Engineering an antibody Fv against a spore coat protein U domain

The target is a spore coat protein U domain-containing protein from Pleomorphomonas. Its site spans strands bearing acidic and hydrophobic side chains, together with neighbouring loops.

Target sequence: MRSLIAAAVLLQVITSAYAENLTYDLKSGQTVSELMYIRLENCVAYGQYRTKVLKQPAHGKLVIRSETFVNMVPPCDGRKFVGTRLSYTAAKGFRGTDRLSVSLGYPIDSSGMQYSYTTYDVTLNVH

Starting Fv: VH: EVQLQQSGAELVRPGASVKLSCTTSGFDIEKLEVHWVKQRPEQGLEWIGRLRVDNRNKKYDPKFQGKATITVDTSSNTAYLHLSSLTSEDTAVYYCDGIDTLYGPEYWGPGTSVTVSS VL: DIVMTQSPSSLTVTTGEKVTMTCKSSQSRIDNINGGPQLTWYQQKPGQSPKLLIYWVSYRASGVPDRFTGSGSGTDFTLSISGVQAEDLAVYYCQNKTFTSVTFGAGTKLELK

Structure prediction before any mutation:
């Protein structure tokens, strides 16, 4: 019982949150995307991303979808993964700056009890 | 053969700006992630920032925010590093480093020497 | 910011000896865009550009001799050279490259006696 209480406290304390800034340049009406997937040191995924849109774009459309793909980059080349594709399409005719924010959580071990969360604050410069 | 070529040495005055170039030959720059790296005389490597050419994603080291700007002209297969408000701290060799994110080859340019003196 | 600490700052060895140098990161952060930690080792010989040696912790770049071995996990990483040769005179840099953080270590200078 005491070790379980200590483990629960440790797991909750270890859960981390980060914020990052990303910038993309694109033309009006174009789409930019990122395919994100979970790969740990042994080419094993411990689950899928937890995603939450914190700020919707004002001048474009954000789409988030699951995608199965074959990894082409060593060392895990040939392995199938389920990734998350985040796609932004700028509204036709819009030129200027748009912003969105997403929170992505991923498991950091096989227990499924520890997650690391990163907030991506995204700036899209539309030309 | 894939090669990165960098612009020639620059001798500039404090407060000026400089624009360094990095041109790919034998390879489409659209397939690269281009990094810029600073090395002061007899010192280590400092990462400045990167540009993923295919989706224009940029990231800079906080120390270079406002100092450095990375751009690309895909029609000429050339990436640029613009450095502004130069001081003696900016005297260094500046390398471009191109990474093929699909297959992992990495190509370093020969570096461009920038000397800032009054 | 992630700090990369390399040890030792310099080494002096004899040709044929085994060399081990370490790289320690301040965080075990995994950015899952393009997968886990991209711990990279570079070799820079005097007067030359850096050269990719090891990527993804332990994978040798094309043309890198088998005497170079990368290993490690979490925050602790090692570059070993089994049977150092005269041409291995260089500074060795580790780099933590993730989607959101790129940091070089300060380097380990390898000198031959």
């Amino acid at each position: 019982m005491r070790s379980l209480i200590a483990a629960a406290v440790l797991l909750q304390v270890i859960t981390s949150a980060y914020a990052e800034n990303l910038t993309y340049d694109l033309k009006s009406g174009q789409t930019v995307s990122e395919l994100m997937y979970i790969r740990l040191e042994n080419c094993v995924a411990y689950g899928q991303y937890r995603t939450k849109v914190l700020k919707q774009p004002a001048h474009g459309k954000l789409v988030i979808r699951s995608e199965t793909f074959v990894n082409m980059v060593p060392p895990c080349d040939g392995r199938k993964f389920v990734g998350t594709r985040l796609s932004y399409t700028a509204a036709k005719g819009f030129r200027g700056t748009d912003r969105l924010s997403v929170s992505l959580g991923y498991p950091i071990d096989s227990s499924g009890m520890q997650y690391s969360y990163t907030t991506y604050d995204v700036t899209l410069n539309v030309h | 053969e894939v090669q990165l070529q960098q612009s020639g040495a620059e001798l500039v005055r404090p407060g000026a700006s400089v624009k360094l170039s990095c041109t790919t030959s034998g390879f489409d720059i659209e397939k690269l992630e281009v990094h810029w790296v600073k090395q002061r005389p007899e010192q280590g490597l400092e990462w400045i920032g990167r540009l993923r050419v295919d989706n224009r994603n940029k990231k800079y080291d906080p120390k270079f925010q406002g100092k450095a700007t990375i751009t690309v002209d895909t029609s000429s297969n050339t990436a640029y590093l613009h450095l502004s408000s130069l001081t003696s701290e900016d005297t260094a060799v500046y390398y471009c480093d191109g990474i093929d994110t699909l297959y992992g080859p990495e190509y370093w340019g020969p570096g461009t020497s920038v000397t800032v003196s009054s | 910011d992630i700090v990369m600490t390399q040890s030792p700052s310099s080494l002096t060895v004899t040709t044929g000896e085994k060399v081990t140098m370490t790289c320690k990161s301040s965080q075990s952060r995994i950015d899952n865009i393009n997968g886990g930690p991209q711990l990279t080792w570079y070799q820079q010989k005097p007067g030359q550009s850096p050269k990719l040696l090891i990527y993804w912790v332990s994978y040798r770049a094309s043309g890198v001799p088998d005497r170079f071995t990368g290993s490690g996990s979490g925050t602790d990483f090692t570059l070993s050279i089994s049977g150092v040769q005269a041409e291995d005179l260089a500074v060795y840099y580790c780099q933590n490259k993730t989607f959101t953080s790129v940091t070089f270590g300060a380097g380990t200078k390898l000198e031959l006696k």

All structures and binding effects described here come from computation, not from laboratory measurement. Numbering is sequential along each chain. Binder residues carry the label VH or VL, and unlabelled residues belong to the target.

Initially, CDR-H2 lies along T23 to D25 and reaches E34, while VL covers E20, L22, M36, R39 and P75. Each mutant is made from, and compared with, the best design so far, called the incumbent.

1. The swaps VH R52Y, VL R29Y and VL Y59F give a large predicted regression from the incumbent. No reliable pose emerges. The arginines formed salt bridges with E34 and E20, respectively, which tyrosine cannot replace, while VL Y59 rested on P75. Lost charge pairing is a plausible cause.

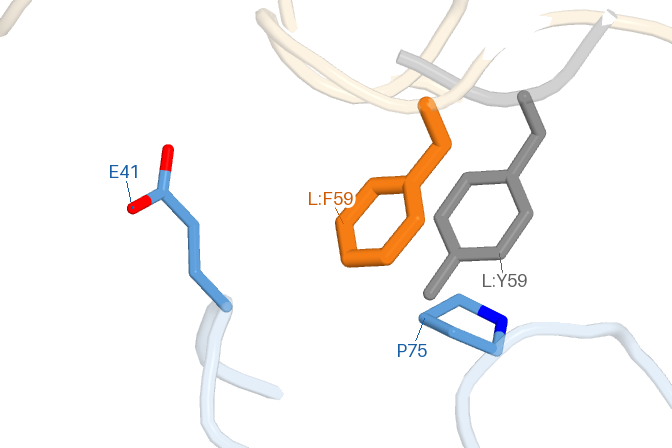
VL Y59F with target E41 and P75, showing the old side chain in gray, the new in orange and the target in blue. Throughout, dashed lines are the polar contacts of just the one model drawn; the description keeps to bonds found in a majority of the models.

2. Together, VL G36E, VL Y59K and VL F99L push predicted binding sharply downward. The model cannot place this mutant with confidence. Previously, the glycine made a backbone hydrogen bond with R39, the tyrosine lay against P75, and the phenylalanine nestled among L22, E34 and Y120. Disturbing any of these could be responsible.

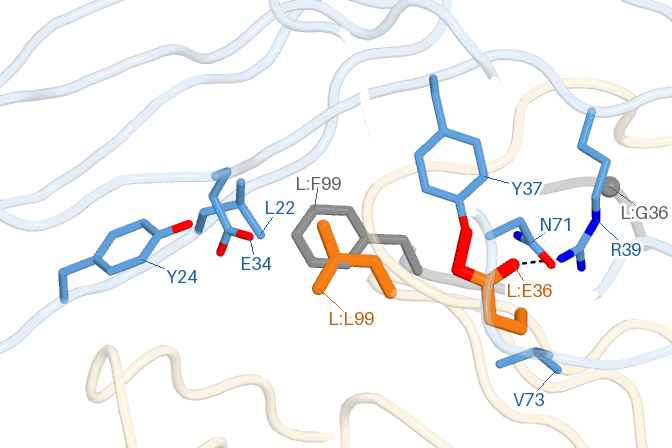
VL F99L and VL G36E with target residues including L22, E34 and R39.

3. Given VL R29I, VL Y59F and VL T100S, the mutant is expected to bind about as well as the incumbent, which stays. Isoleucine gives up the arginine's contacts with Y18 and E20, while phenylalanine still meets P75 and serine still meets E20. This tolerance suggests that VH R52Y was the main liability in mutant 1.

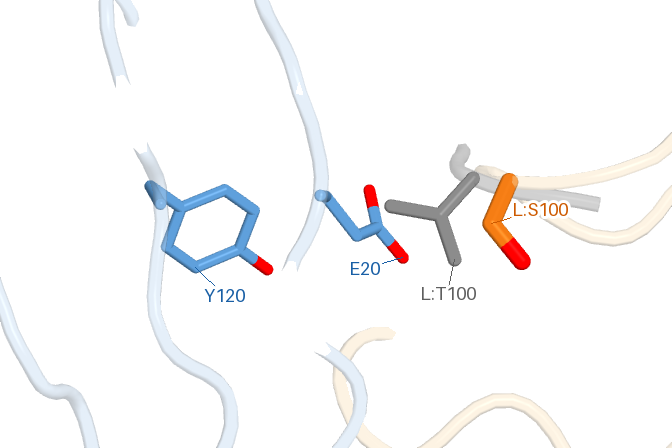
VL T100S with target E20 and Y120.

4. The binder bearing VH R52K is predicted to engage the target more tightly, and becomes the incumbent. Lysine preserves the salt bridge with E34, and elsewhere VH Y103 gains contact with M72. The smaller charged group may let the loops settle differently.

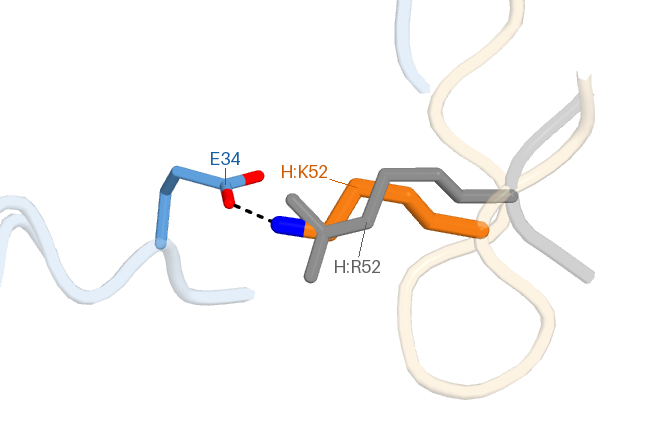
VH R52K with target E34.

5. Checked in silico, VH L102Q with VL S101R looks like an upgrade, and both are kept. Glutamine, like leucine, only grazes M72 and V73. The serine had no stable partner, whereas arginine forms a salt bridge with E20. That pairing is the likelier explanation, although neither swap is tested alone.

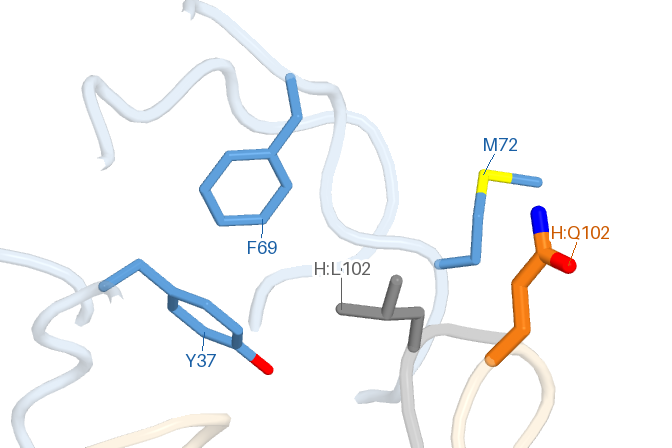
VH L102Q with target Y37, F69 and M72.

6. The combination VH N55R, VL N34S and VL Y55D is a large computed step backward. Arginine keeps the contacts of VH N55 with Y24 and S33 but loses its hydrogen bond to E34. Aspartate abandons the tyrosine's packing against V73, while serine adds a backbone hydrogen bond to Y37. The pose also shifts, making blame hard to assign.

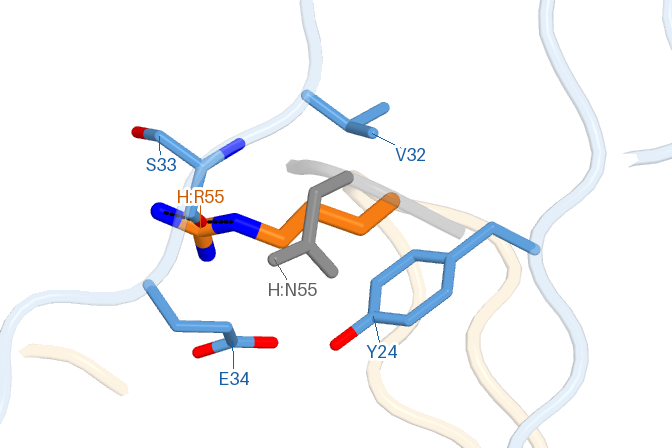
VH N55R with target Y24, V32, S33 and E34.

7. The reversion VH K52R leaves predicted binding essentially where it is, so lysine stays. Either residue pairs with E34, though VL I33 loses touch with Y49 here. The earlier advantage of lysine apparently depends on the surrounding sequence.

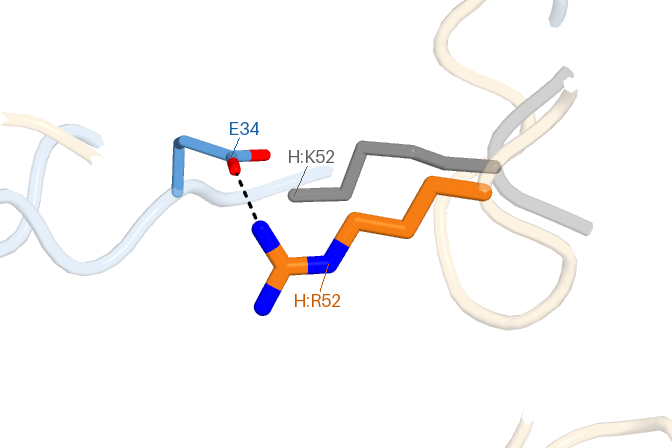
VH K52R with target E34.

8. Given VL I33Q, the mutant is expected to surpass the incumbent, and replaces it. Isoleucine touched M36, Y49 and Y120, whereas glutamine retains only M36. A polar side chain may suit a position near E34, but the contacts do not explain the gain.

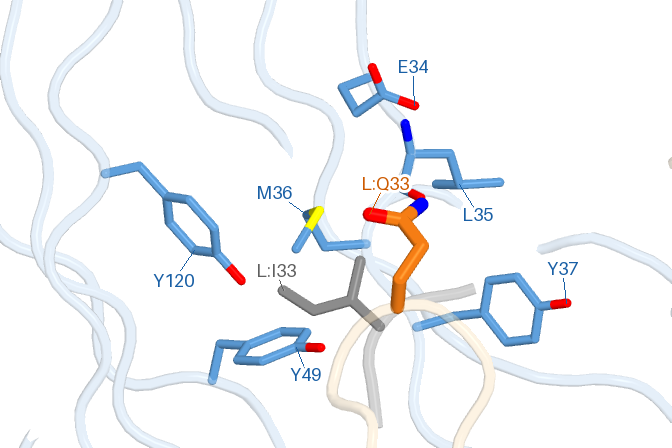
VL I33Q with target residues including E34, M36, Y49 and Y120.

9. The binder bearing VH N55S is predicted to hold the target far less tightly. Serine still hydrogen-bonds to E34, but loses the packing against Y24 and the bond to the S33 backbone. Neighbouring VH R56 also leaves D25. Serine is probably too short to bridge these strands as asparagine does.

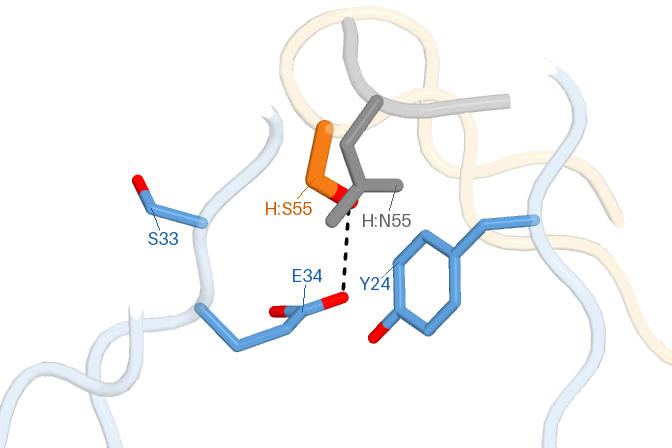
VH N55S with target Y24, S33 and E34.

10. Modelled together, VH R56Y, VL G35K and VL G36S look like a severe downgrade. Tyrosine barely reaches D25, where arginine packed. Lysine gains I38 and Y106, and serine keeps the backbone bond with R39 while adding L40. Added contacts evidently need not help; replacing adjacent glycines may strain CDR-L1.

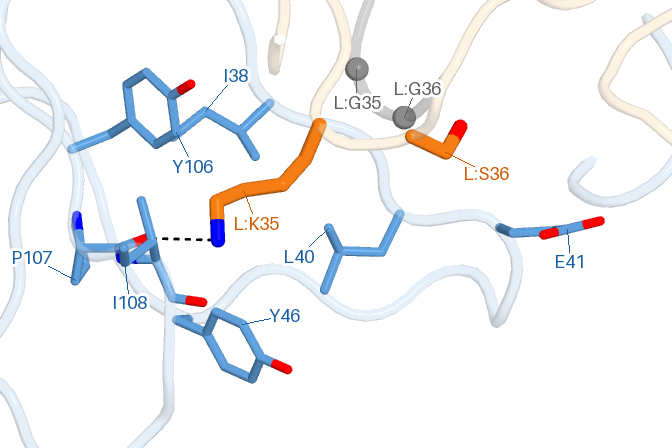
VL G35K and VL G36S with target residues including I38, L40 and Y106.

11. Pairing VH K52R with VL N34G produces a large predicted regression. The salt bridge to E34 persists, and glycine, like asparagine, only brushes Y37 and R39, so the contacts offer little explanation. Since the VH swap was neutral in mutant 7, suspicion falls on the glycine, which may loosen its loop.

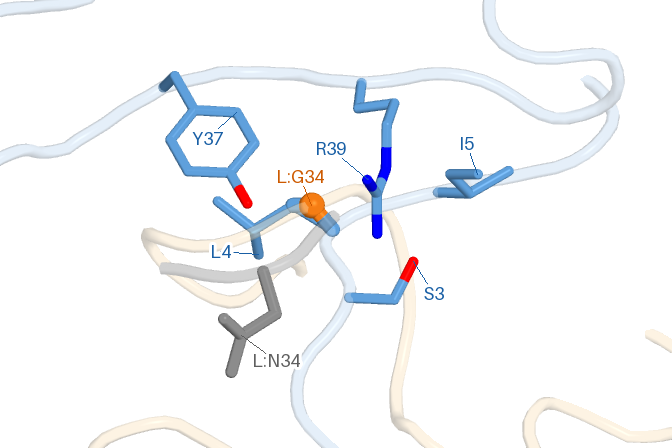
VL N34G with target residues including Y37 and R39.

12. Jointly, VH N57L, VH G104N and VL Y59L drive computed binding steeply downward. VH L57 keeps Y24 and gains L22, but forfeits the hydrogen bond to the T23 backbone. VH position 104 remains at the fringe of V73, and VL L59 still meets P75. Elsewhere, VL Q33 loses M36 and VL Y55 loses P74. No single cause can be isolated.

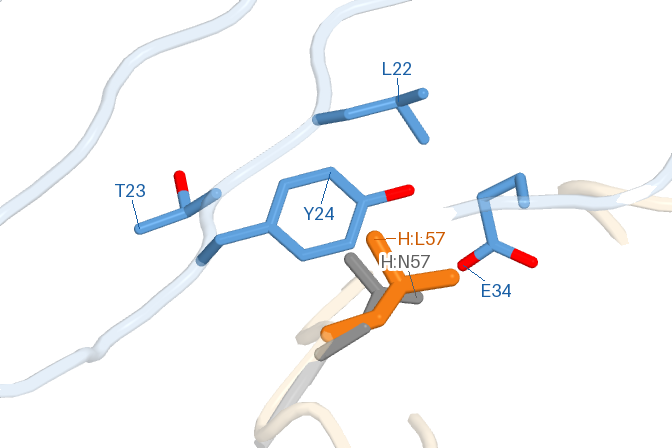
VH N57L with target L22, T23, Y24 and E34.

13. Given VH R56G, VH N57Y and VL R29Y, the mutant is expected to outbind the incumbent, and all three are carried forward. Glycine trades packing against D25 for a backbone-to-backbone hydrogen bond, perhaps through its greater conformational freedom. VH Y57 covers L22 and Y24 without the T23 bond, as leucine did, so that bond appears dispensable. VL Y29 leaves Y18, while VH N55 gains V32 and VL Q33 bonds to E34. The credit belongs to the combination.

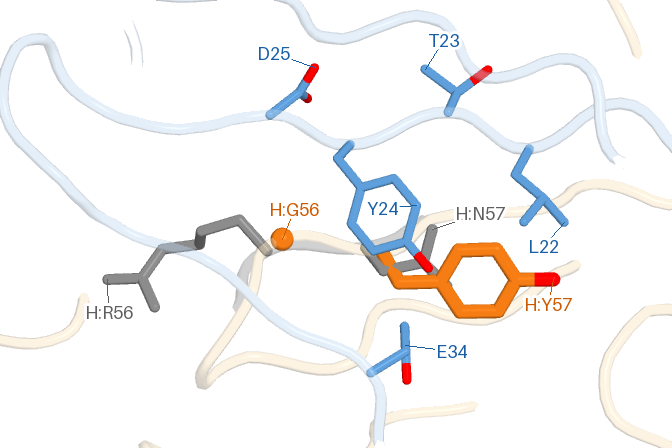
VH N57Y and VH R56G with target L22, T23, Y24, D25 and E34.

14. The binder bearing VH Q102R is predicted to engage about as tightly as the incumbent, which stays. Both side chains merely skim M72 and V73, suggesting a peripheral position. VL Q33 loses its contacts with E34 and M36 without evident cost.

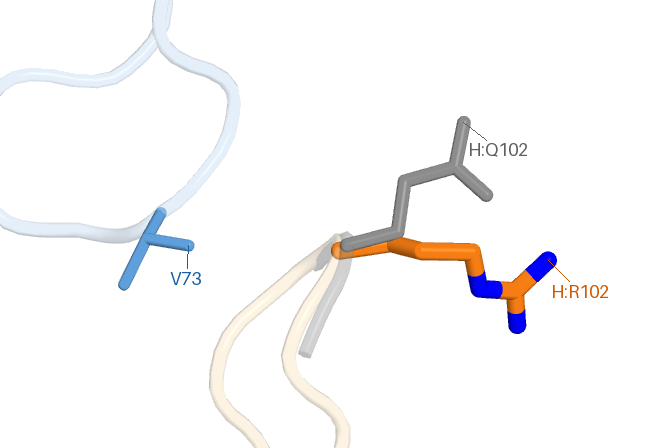
VH Q102R with target V73.

15. In silico, VH D54N with VL Y55L looks neutral, and neither is adopted. VH position 54 hardly reaches Q30 in either form. Leucine surrenders most of the tyrosine's contact with P74 and P75, but VL Y59 picks up P74 and may compensate.

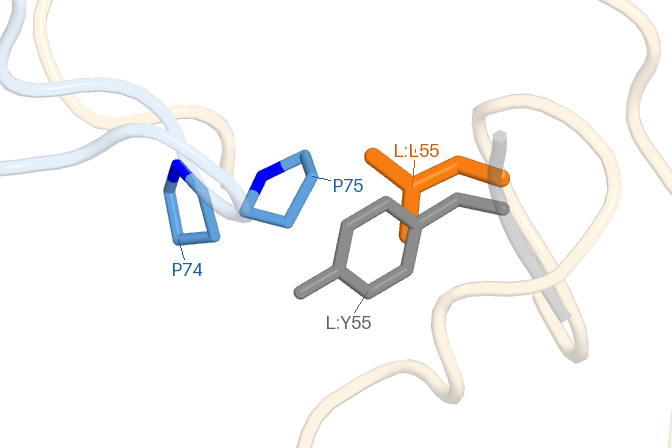
VL Y55L with target P74 and P75.

16. The swaps VH N55D and VL G35T amount to a large predicted setback. Aspartate still fits against Y24 and V32, but lacks the amide that donated hydrogen bonds to S33 and E34. It also puts negative charge beside E34, whose salt bridge with VH K52 disappears. Repulsion is the likely cause, though threonine, which loses the glycine's faint contact with Y37 and R39, may contribute.

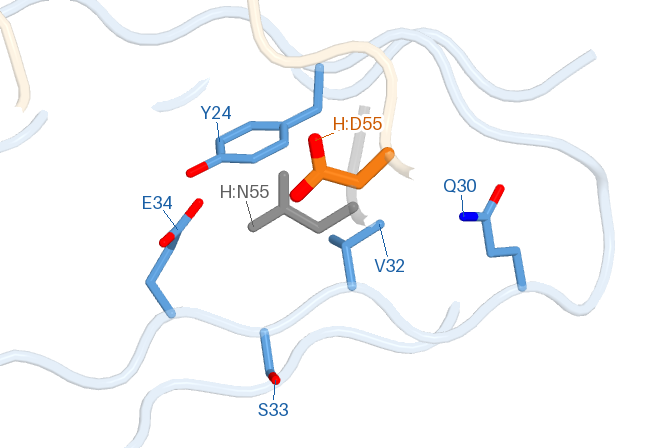
VH N55D with target Y24, Q30, V32, S33 and E34.

17. Combined, VH G56R and VL Q33V push predicted binding downward. Arginine rests against D25 without the glycine's backbone bond, and valine keeps M36 but cannot replace the glutamine's bond to E34. Both exchange hydrogen bonding for simple packing, which plausibly accounts for the decline.

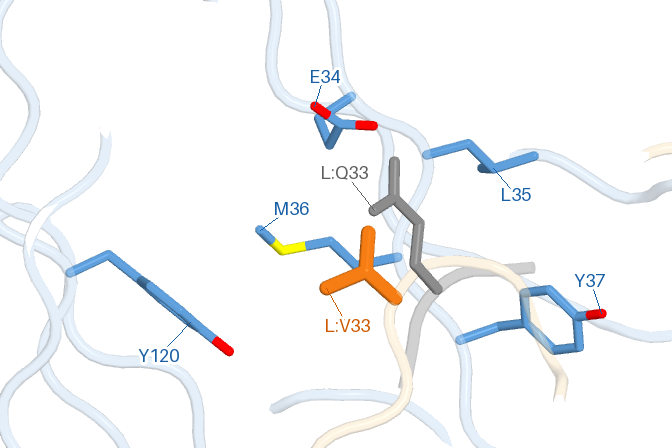
VL Q33V with target residues including E34, M36 and Y120.

The best design is mutant 13, predicted to bind far better than the start and modelled with a confident interface. It carries VH R52K, VH R56G, VH N57Y, VH L102Q, VL R29Y, VL I33Q and VL S101R.

Final Fv: VH: EVQLQQSGAELVRPGASVKLSCTTSGFDIEKLEVHWVKQRPEQGLEWIGRLKVDNGYKKYDPKFQGKATITVDTSSNTAYLHLSSLTSEDTAVYYCDGIDTQYGPEYWGPGTSVTVSS VL: DIVMTQSPSSLTVTTGEKVTMTCKSSQSYIDNQNGGPQLTWYQQKPGQSPKLLIYWVSYRASGVPDRFTGSGSGTDFTLSISGVQAEDLAVYYCQNKTFTRVTFGAGTKLELK

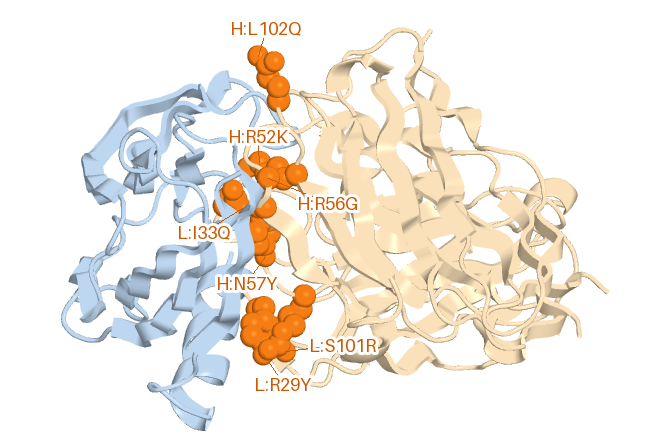
The final complex, with the target pale blue, the binder pale orange and side chains that differ from the start as orange spheres.

The predictions favor a binder that meets this target's acidic strands with positive charges and hydrogen-bond donors: lysine or arginine at VH 52 for E34, VH K58 for D25, and VL R101 for E20. VH N55 appears especially demanding, since its amide links S33 and E34 and every mutant replacing it fares far worse. Glycine at VH 56 and tyrosine at VH 57 are favored in combination, supplying backbone pairing with D25 and cover for L22 and Y24. At VL 33, glutamine is preferred to isoleucine.

Aromatic residues complete the modelled interface, with VL F99 against L22, E34 and Y120, VH Y103 against M72, and VL Y55, VL W56 and VL Y59 around P75. VH 102 and VL 29 appear tolerant. The predictions argue against a shorter or charged residue at VH 55 and, less certainly because those swaps came in groups, against removing the charge at VH 52 or altering VL N34, VL G35 and VL G36.